The target is the PSD13 N-terminal domain-containing protein from Rhabditida, a relative of a proteasome lid subunit. The binder is a nanobody. No binding has been measured here: every structure and every effect described is a computed prediction.

Target sequence: MSERVEAYLAKNKKAAKGDVADIWLKFEQLYARKLWHQLTQEIRSAQANPAFTASLNQKEFYDGFISEFEHRINALQLVEIALPIAKFIFEKDKEAAYEFLAKIEKTVSKDKTT

Starting design: EVQLLESGGGLVQPGGSLRLSCAASGRISDDLSMGWFRQAPGKGREFVATIKWYNGRTYYGDSVKGRFTISRDNSKNTAYLQMNSLRAEDTAVYYCAASQYFFYPYYEPEVYDYWGQGTQVTVSS

Modelled complex:
């Protein structure tokens, strides 16, 4: 189990307020139970919540959390949670957003060749 | 999760060359970056070079640009550091390191979660 992910989730849960804290708690619970489909659904829901996204460092969210379980979910699920991340990054760092999308596309394509 | 097995190193004369190898095993993802840091006695760890797994892009510390080349063998999950034109100031313990961070800076040791045991490189007459 990744100590880095546990620390990331604990940090964000501790820093969060109200409903956002409940979102992070749910992420932590689902991750610990390895309920990847449900976790993906909760992430999609959270990404539509302005209170969550307003406080979120999108690059850290990918690097500290999603990247650790992306191999556990299928290509559609990965694209669904990656596209909102790219969209938020694009407004401040277009090059990073394009590079991220290229990486996601390559990851998806690689699953089909093996 | 990722284990790094280093090889190479040793004693070489100024102007000489060495090649370091670092084989990664365990869970290998497209997010993986592999590289080297070095630490001379009494100094902190210095970024040497890194290569991103998904596209093969390379990055170098200013002190080694033009002399060192990092590469990878996709079939062996192995990174190589070719060190040419070695100087006395290159003397250090070289640590292979790996990270799964995609966005964060490759030259910061804090973003590397996996480390090799270190190998001594000594450049001396």
């Amino acid at each position: 189990m990744s100590e880095r992910v546990e620390a990331y989730l604990a940090k964000n849960k501790k820093a969060a307020k109200g409903d956002v804290a409940d979102i992070w708690l749910k992420f932590e619970q689902l991750y610990a139970r390895k309920l990847w489909h449900q976790l993906t659904q909760e992430i999609r829901s959270a990404q539509a919540n302005p209170a969550f996204t307003a406080s979120l460092n999108q690059k850290e969210f990918y690097d500290g959390f999603i990247s650790e379980f992306e191999h556990r979910i299928n290509a559609l699920q990965l694209v669904e949670i990656a596209l909102p991340i790219a969209k938020f990054i694009f407004e401040k760092d277009k090059e990073a957003a394009y590079e991220f999308l290229a990486k996601i596309e390559k990851t998806v394509s690689k699953d089909k060749t093996t | 999760e990722v284990q790094l097995l280093e090889s190479g190193g040793g004693l070489v004369q100024p102007g000489g060359s060495l090649r370091l190898s670092c084989a990664a095993s365990g869970r290998i993802s497209d997010d993986l970056s592999m590289g080297w840091f070095r630490q001379a006695p009494g100094k902190g760890r210095e970024f040497v070079a890194t290569i991103k797994w998904y596209n093969g892009r390379t990055y170098y510390g200013d002190s080694v640009k033009g002399r060192f080349t990092i590469s990878r063998d996709n079939s062996k999950n192995t990174a190589y550091l070719q060190m040419n034109s070695l100087r006395a100031e290159d003397t250090a313990v070289y640590y292979c390191a790996a990270s799964q961070y995609f966005f964060y800076p490759y030259y910061e040791p804090e973003v590397y979660d996996y480390w090799g045991q270190g190998t001594q490189v000594t450049v001396s007459s």

Residue numbers simply count along each chain as shown. The starting design is modelled against a helical face of the target. From the binder's CDR3, F102 and F103 pack around target residues Y62 and F100, while D113 pairs with target R4. In CDR2, Y54 and R57 meet target E99. In CDR1, D30 and D31 face target K110 and K103, and R27 rests on target H71. The starting design is the first current lead.

## Candidate 1: F102A, F103Q, Y104K

Problem: Three neighbouring CDR3 residues change together. F102 packs on target Y62, E99, F100 and K103; F103 packs on K59, Y62, D63, I89 and F100; Y104 packs on E60 and D63. All three also make backbone H-bonds to D63. Does the triple variant outperform the current lead at predicted binding?

Solution: No, it is predicted to underperform, and the lead stays. The model finds no reliable placement for the new side chains. Losing two aromatic rings beside Y62 and F100 is a likely cause, but the three substitutions are not separated.

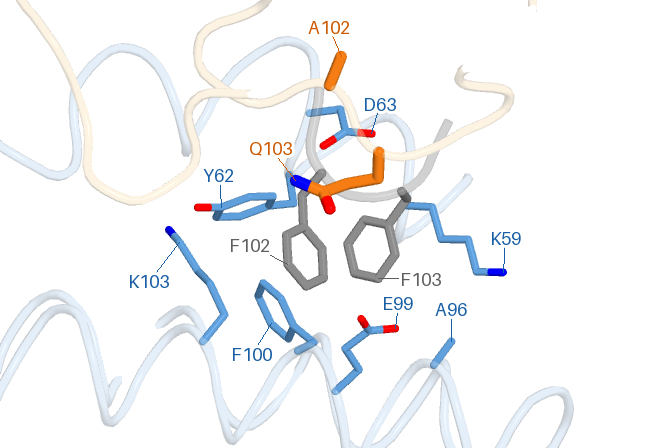
F102A and F103Q laid onto the earlier design's pose, with the old side chains gray, the new ones orange and target residues K59, Y62, D63, A96, E99, F100 and K103 blue. Throughout, dashed lines are the polar contacts of just the one model drawn; only those that persist from model to model count as bonds in the text.

## Candidate 2: Y54F, Y59N, Y101K

Problem: In CDR2, Y54 H-bonds to target E99, packs on E99 and K103, and makes a backbone H-bond to K106; Y59 has no steady contact. In CDR3, Y101 packs on R4 and D63. Do these substitutions reduce predicted binding?

Solution: No, they are predicted to increase it, and all three carry forward. F54 now packs on target A102, K103 and K106, N59 still touches nothing steadily, and K101 packs on D63 despite R4's like charge nearby. K52 gains packing on E99, while Y104 loses its backbone H-bond. Lysine's charge probably suits acidic D63, though no single substitution can claim the gain.

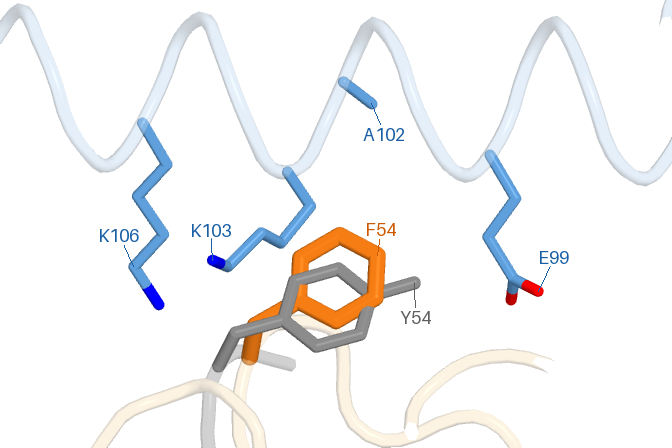
Y54F with target residues E99, A102, K103 and K106.

## Candidate 3: R27H, F102D

Problem: R27 in CDR1 H-bonds to target H71. F102 in CDR3 packs on Y62, E99, F100 and K103, with a backbone H-bond to D63. Is there any predicted binding penalty from changing both?

Solution: Yes, a large one, so the lead is unchanged. Neither new residue is placed with confidence. An acid at 102 probably fits poorly near target D63 and E99, but R27H may contribute too.

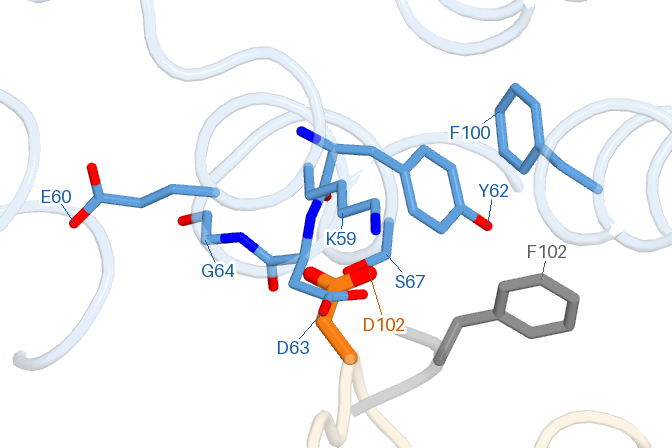
F102D laid onto the earlier design's pose, with target residues K59, E60, Y62, D63, G64, S67 and F100.

## Candidate 4: D113Y

Problem: D113, late in CDR3, forms a salt bridge with target R4. What is the predicted effect on binding of replacing that acid with an aromatic ring?

Solution: Neutral. The current lead is kept. Y113 packs on R4 instead, and K101 no longer sits close to that arginine. The new packing may roughly offset the lost charge pair.

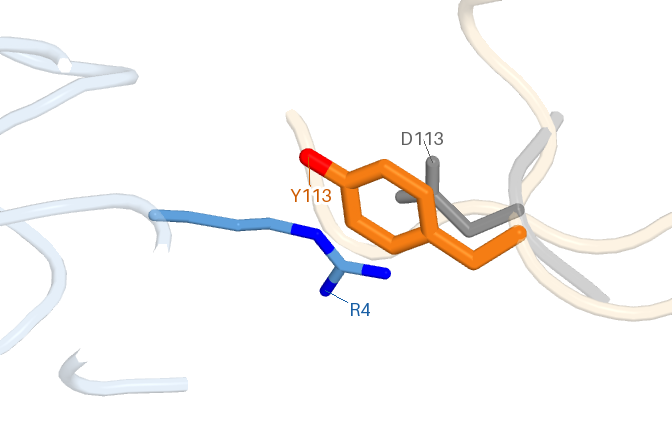
D113Y with target residue R4.

## Candidate 5: F54Y, R57S

Problem: Two CDR2 residues change. F54 packs on target A102, K103 and K106; R57 makes salt bridges with E95 and E99. Does this variant outperform the current lead in the predictions?

Solution: No, it is predicted to underperform by a wide margin and is set aside. Y54 and S57 both lack a dependable pose. Serine cannot supply the positive charge that E95 and E99 face, a likely part of the loss, though F54Y is not tested separately here.

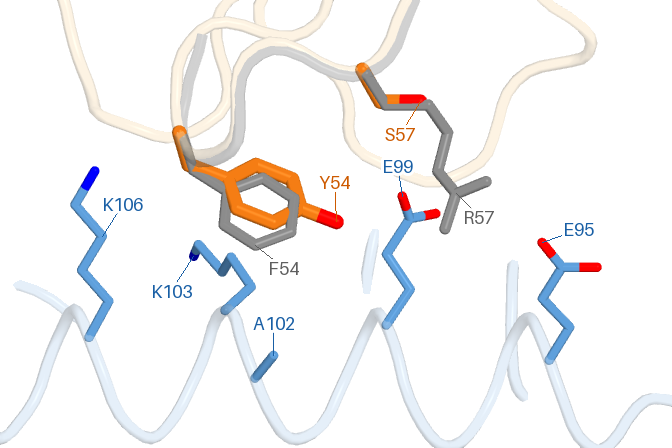
F54Y and R57S laid onto the earlier design's pose, with target residues E95, E99, A102, K103 and K106.

## Candidate 6: D30P, F103Y

Problem: D30 in CDR1 makes salt bridges with target K106 and K110. F103 in CDR3 packs on K59, Y62, D63, I89 and F100 and makes a backbone H-bond to D63. Does the pair of substitutions reduce predicted binding?

Solution: Yes, sharply, and the lead remains. The model is unsure where either new residue goes. Proline carries no charge for the two lysines, which may hurt, but this pair cannot show how much each substitution matters.

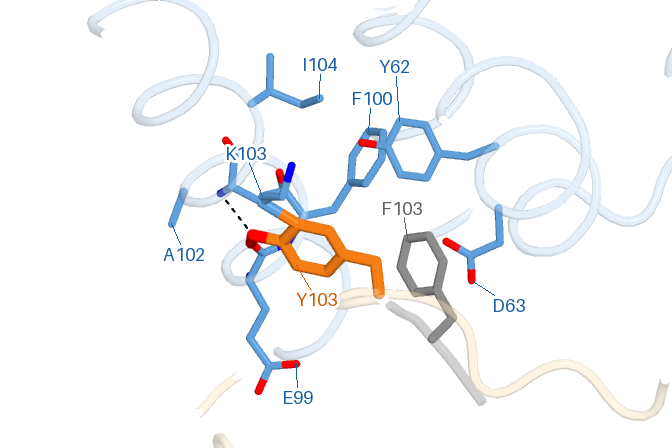
F103Y with target residues Y62, D63, E99, F100, A102, K103 and I104.

## Candidate 7: F103Y

Problem: Now F103 changes alone, with D30 left intact. The phenylalanine has the same contacts as before, around target Y62, I89 and F100. Is there any predicted binding penalty from adding a hydroxyl?

Solution: Yes, a large one; F103 stays in the lead. Y103 has no trustworthy placement. The added polar group probably suits this largely nonpolar contact poorly. The substitution is costly without any help from D30P.

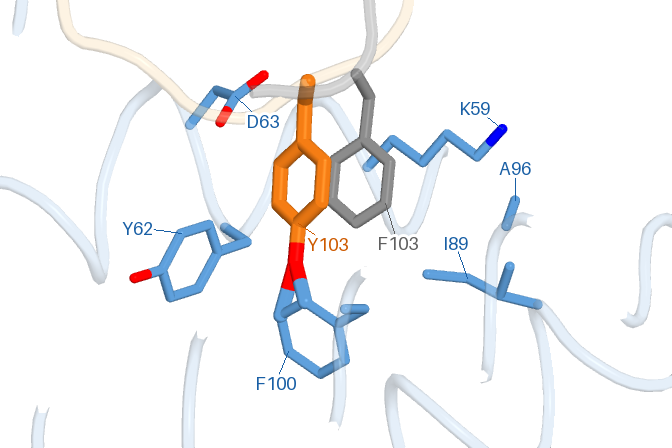
F103Y with target residues K59, Y62, D63, I89, A96 and F100.

## Candidate 8: S29T, K52R

Problem: S29 in CDR1 has no steady target contact, while K52 in CDR2 packs on target E99. What is the predicted effect of this pair on binding?

Solution: Positive. Both substitutions join the current lead. T29 still makes no steady contact; R52 keeps the packing on E99 and adds a salt bridge. That charge pairing is the likelier source of the gain, though the two were not tried apart.

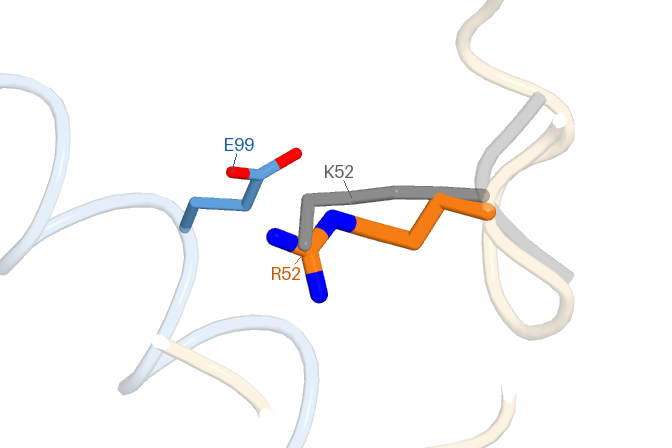
K52R with target residue E99.

## Candidate 9: F54M

Problem: In the current lead, F54 packs on target E99, A102, K103 and K106, with a backbone H-bond to K106. Does the F54M variant outperform that lead in predicted binding?

Solution: No, it is predicted to fall far short, and F54 is retained. M54 cannot be placed confidently. Methionine is also nonpolar but has no ring, so the flat aromatic surface probably matters here.

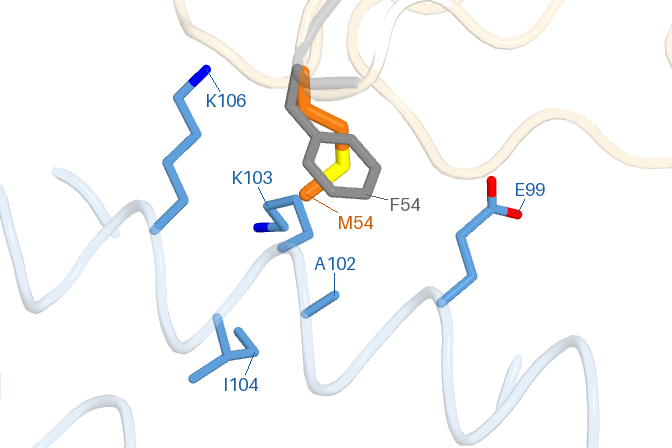
F54M laid onto the earlier design's pose, with target residues E99, A102, K103, I104 and K106.

## Candidate 10: D31T, F103L

Problem: D31 in CDR1 H-bonds to target Y62 and pairs with K103, but lies close to like-charged E70. F103 packs on K59, Y62, D63, I89, A96 and F100, with its backbone H-bond to D63. Does changing both reduce predicted binding?

Solution: Yes, by a large amount, and neither is adopted. Both new side chains lack a settled position. Leucine's missing ring is a plausible cost beside Y62 and F100, but D31T clouds the comparison.

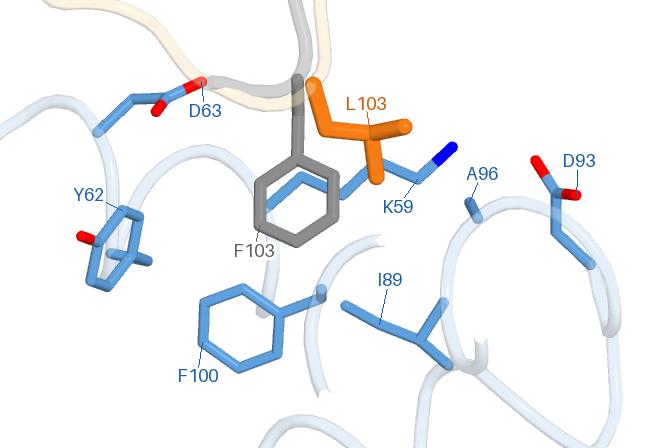
F103L laid onto the earlier design's pose, with target residues K59, Y62, D63, I89, D93, A96 and F100.

## Candidate 11: F103Y

Problem: This substitution returns, now in a lead that carries T29 and R52. F103 has the same contacts as in the previous candidate's starting point. Is there any predicted binding penalty this time?

Solution: Yes, again a large one, and the lead stands. Y103 still has no firm pose. The changed background does not rescue the tyrosine, which fits the idea that its hydroxyl is unwelcome.

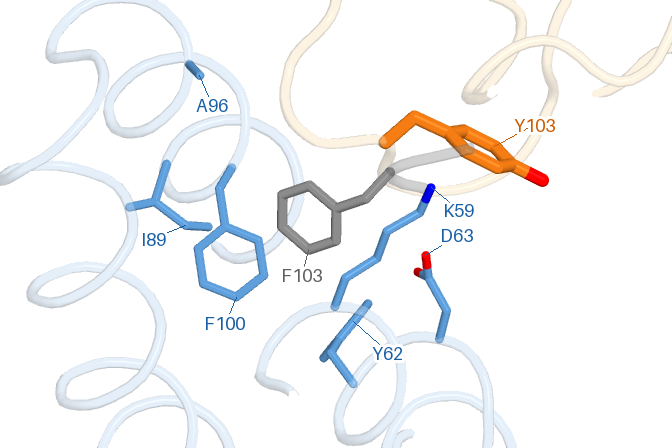
F103Y in the later lead, with target residues K59, Y62, D63, I89, A96 and F100.

## Candidate 12: R57Y

Problem: R57 in CDR2 holds salt bridges with target E95 and E99. What is the predicted effect on binding of swapping it for tyrosine?

Solution: Negative, and strongly so; R57 stays. Y57 packs on E99 but forms no salt bridge, and D113 loses its own with R4. Packing probably cannot replace a positive charge facing two acids.

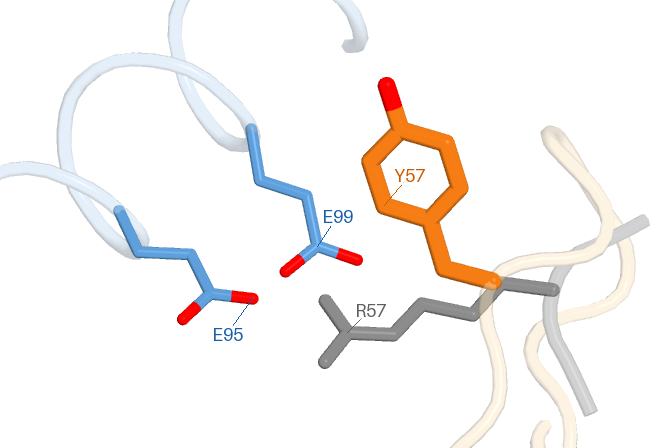
R57Y with target residues E95 and E99.

## Candidate 13: R27Y, D31S, F54V

Problem: R27 pairs with target E68. D31 H-bonds to Y62 and pairs with K103, near like-charged E70. F54 packs on E99, A102, K103 and K106, with a backbone H-bond to K106. Does the triple variant outperform the current lead in the predictions?

Solution: No, it is predicted to underperform, so the lead holds. Y27 only grazes H71, and S31 has slight contact with Y62 and K103. V54 keeps K103, K106 and the backbone H-bond, but loses E99 and A102. D30 gains packing on K106; R52 loses its packing on E99. Smaller side chains at 31 and 54 probably cover less surface, with the blame undivided.

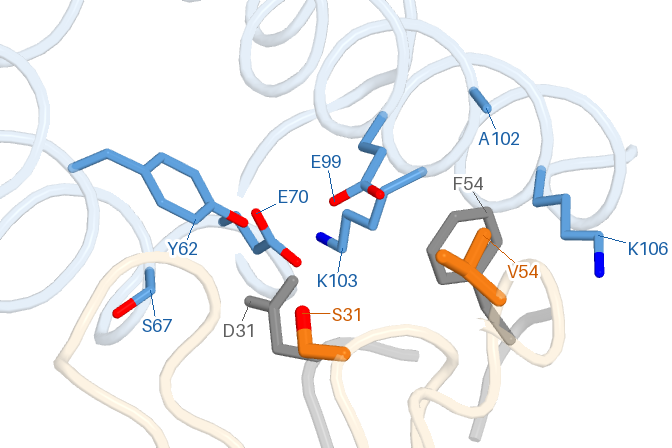
F54V and D31S with target residues Y62, S67, E70, E99, A102, K103 and K106.

## Candidate 14: F54W, F102L

Problem: F54 has the contacts just described. F102 packs on target Y62, E99, F100 and K103, with a backbone H-bond to D63. Does this pair reduce predicted binding?

Solution: Yes, it is predicted to reduce it, and the lead is kept. W54 preserves every listed contact of F54, whereas L102 loses E99. Nearby, R52 loses packing on E99, N55 an H-bond to it and R57 its salt bridge with it. Leucine's lost ring is a possible cause, not an isolated one.

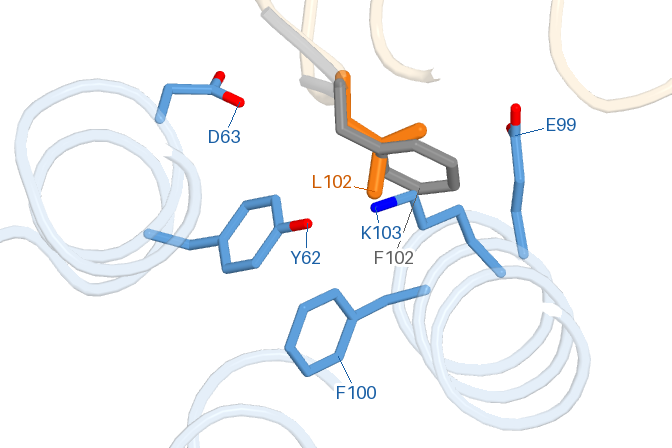
F102L with target residues Y62, D63, E99, F100 and K103.

## Candidate 15: F102L

Problem: Here F102 changes alone, with F54 back in place. Is there any predicted binding penalty from leucine by itself?

Solution: Yes, a large one; F102 remains. L102 still packs on target Y62, F100 and K103 and keeps the backbone H-bond to D63, but not the contact with E99. R52 loses packing on E99, and F54 on K106. Being nonpolar is evidently not enough in the model; the aromatic ring probably matters.

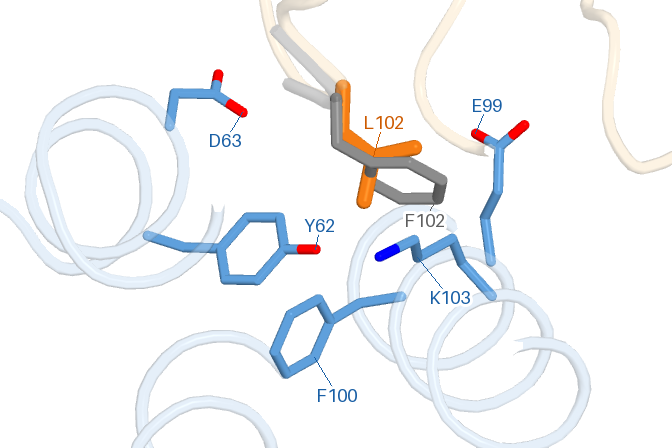
F102L as a single substitution, with target residues Y62, D63, E99, F100 and K103.

## Candidate 16: D31N

Problem: D31 H-bonds to target Y62 and pairs with K103, yet sits near like-charged E70. What is the predicted effect of making this side chain neutral?

Solution: Positive. D31N enters the current lead. N31 H-bonds to and packs on both Y62 and K103, and D30 gains an H-bond to T107. Easing the repulsion from E70 probably outweighs the lost salt bridge.

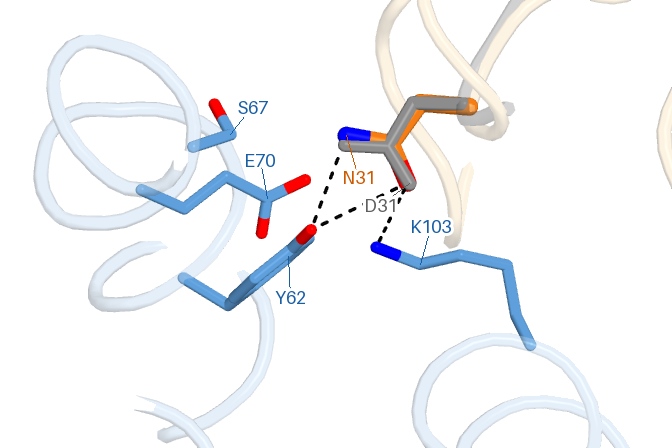
D31N with target residues Y62, S67, E70 and K103.

## Candidate 17: F54Y, R57H, F103L

Problem: F54 packs on target E99, A102, K103 and K106; R57 pairs with E95 and E99; F103 packs on K59, Y62, D63, I89 and F100. F54 and F103 also make backbone H-bonds, to K106 and D63. Does the triple variant outperform the current lead in predicted binding?

Solution: No, it is predicted to underperform heavily, and the lead is unchanged. None of the new residues has a reliable pose. Weaker positive charge at 57 and a missing ring at 103 are plausible causes, but they cannot be separated.

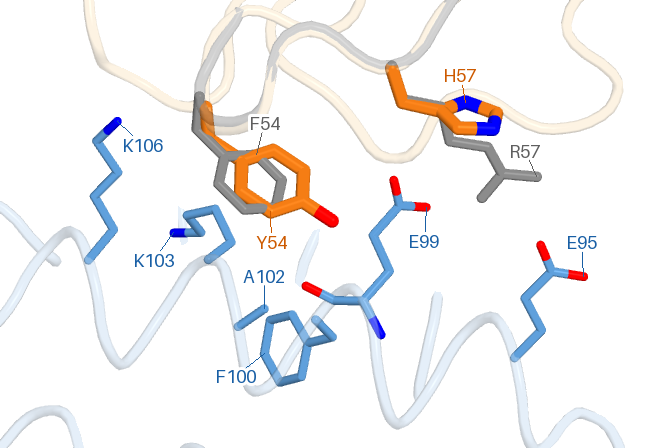
F54Y and R57H laid onto the earlier design's pose, with target residues E95, E99, F100, A102, K103 and K106.

## The final design

The overall best is the lead from D31N. It combines S29T, D31N, K52R, Y54F, Y59N and Y101K, and is predicted to bind far better than the starting design, with moderate confidence in its modelled interface.

Final design: EVQLLESGGGLVQPGGSLRLSCAASGRITDNLSMGWFRQAPGKGREFVATIRWFNGRTNYGDSVKGRFTISRDNSKNTAYLQMNSLRAEDTAVYYCAASQKFFYPYYEPEVYDYWGQGTQVTVSS

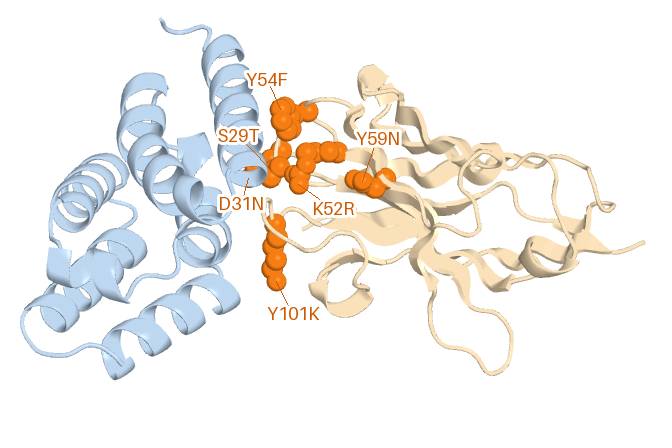
The whole final complex, with the target pale blue, the binder pale orange and the side chains that differ from the start shown as orange spheres.

## What this target wants from a binder

The predictions favor an aromatic core in CDR3. Keep phenylalanine at binder positions 102 and 103, against target Y62 and F100. Leucine at 102 and tyrosine at 103 are each costly alone; the other replacements tried there also fare worse, but in combinations.

In CDR2, they favor positive charge facing target E95 and E99. R57 is the clearest case, since tyrosine alone costs much; R52 looks helpful, though it arrived with S29T. At 54, phenylalanine is favored over methionine. Tyrosine, valine and tryptophan there appear only in mixed losing sets, so their own effects stay uncertain.

In CDR1, asparagine at 31 suits the spot between target Y62, K103 and E70 better than aspartate. Threonine and serine there were tried only alongside other changes. D30 faces target K110 and T107 and seems worth keeping, but its one replacement came with the costly F103Y.

At the edge, K101 beside target D63 came in with a winning group, and position 113 tolerates either aspartate or tyrosine near R4. Above all, avoid trimming or adding polarity to the two CDR3 phenylalanines, and avoid removing the positive charge at 57.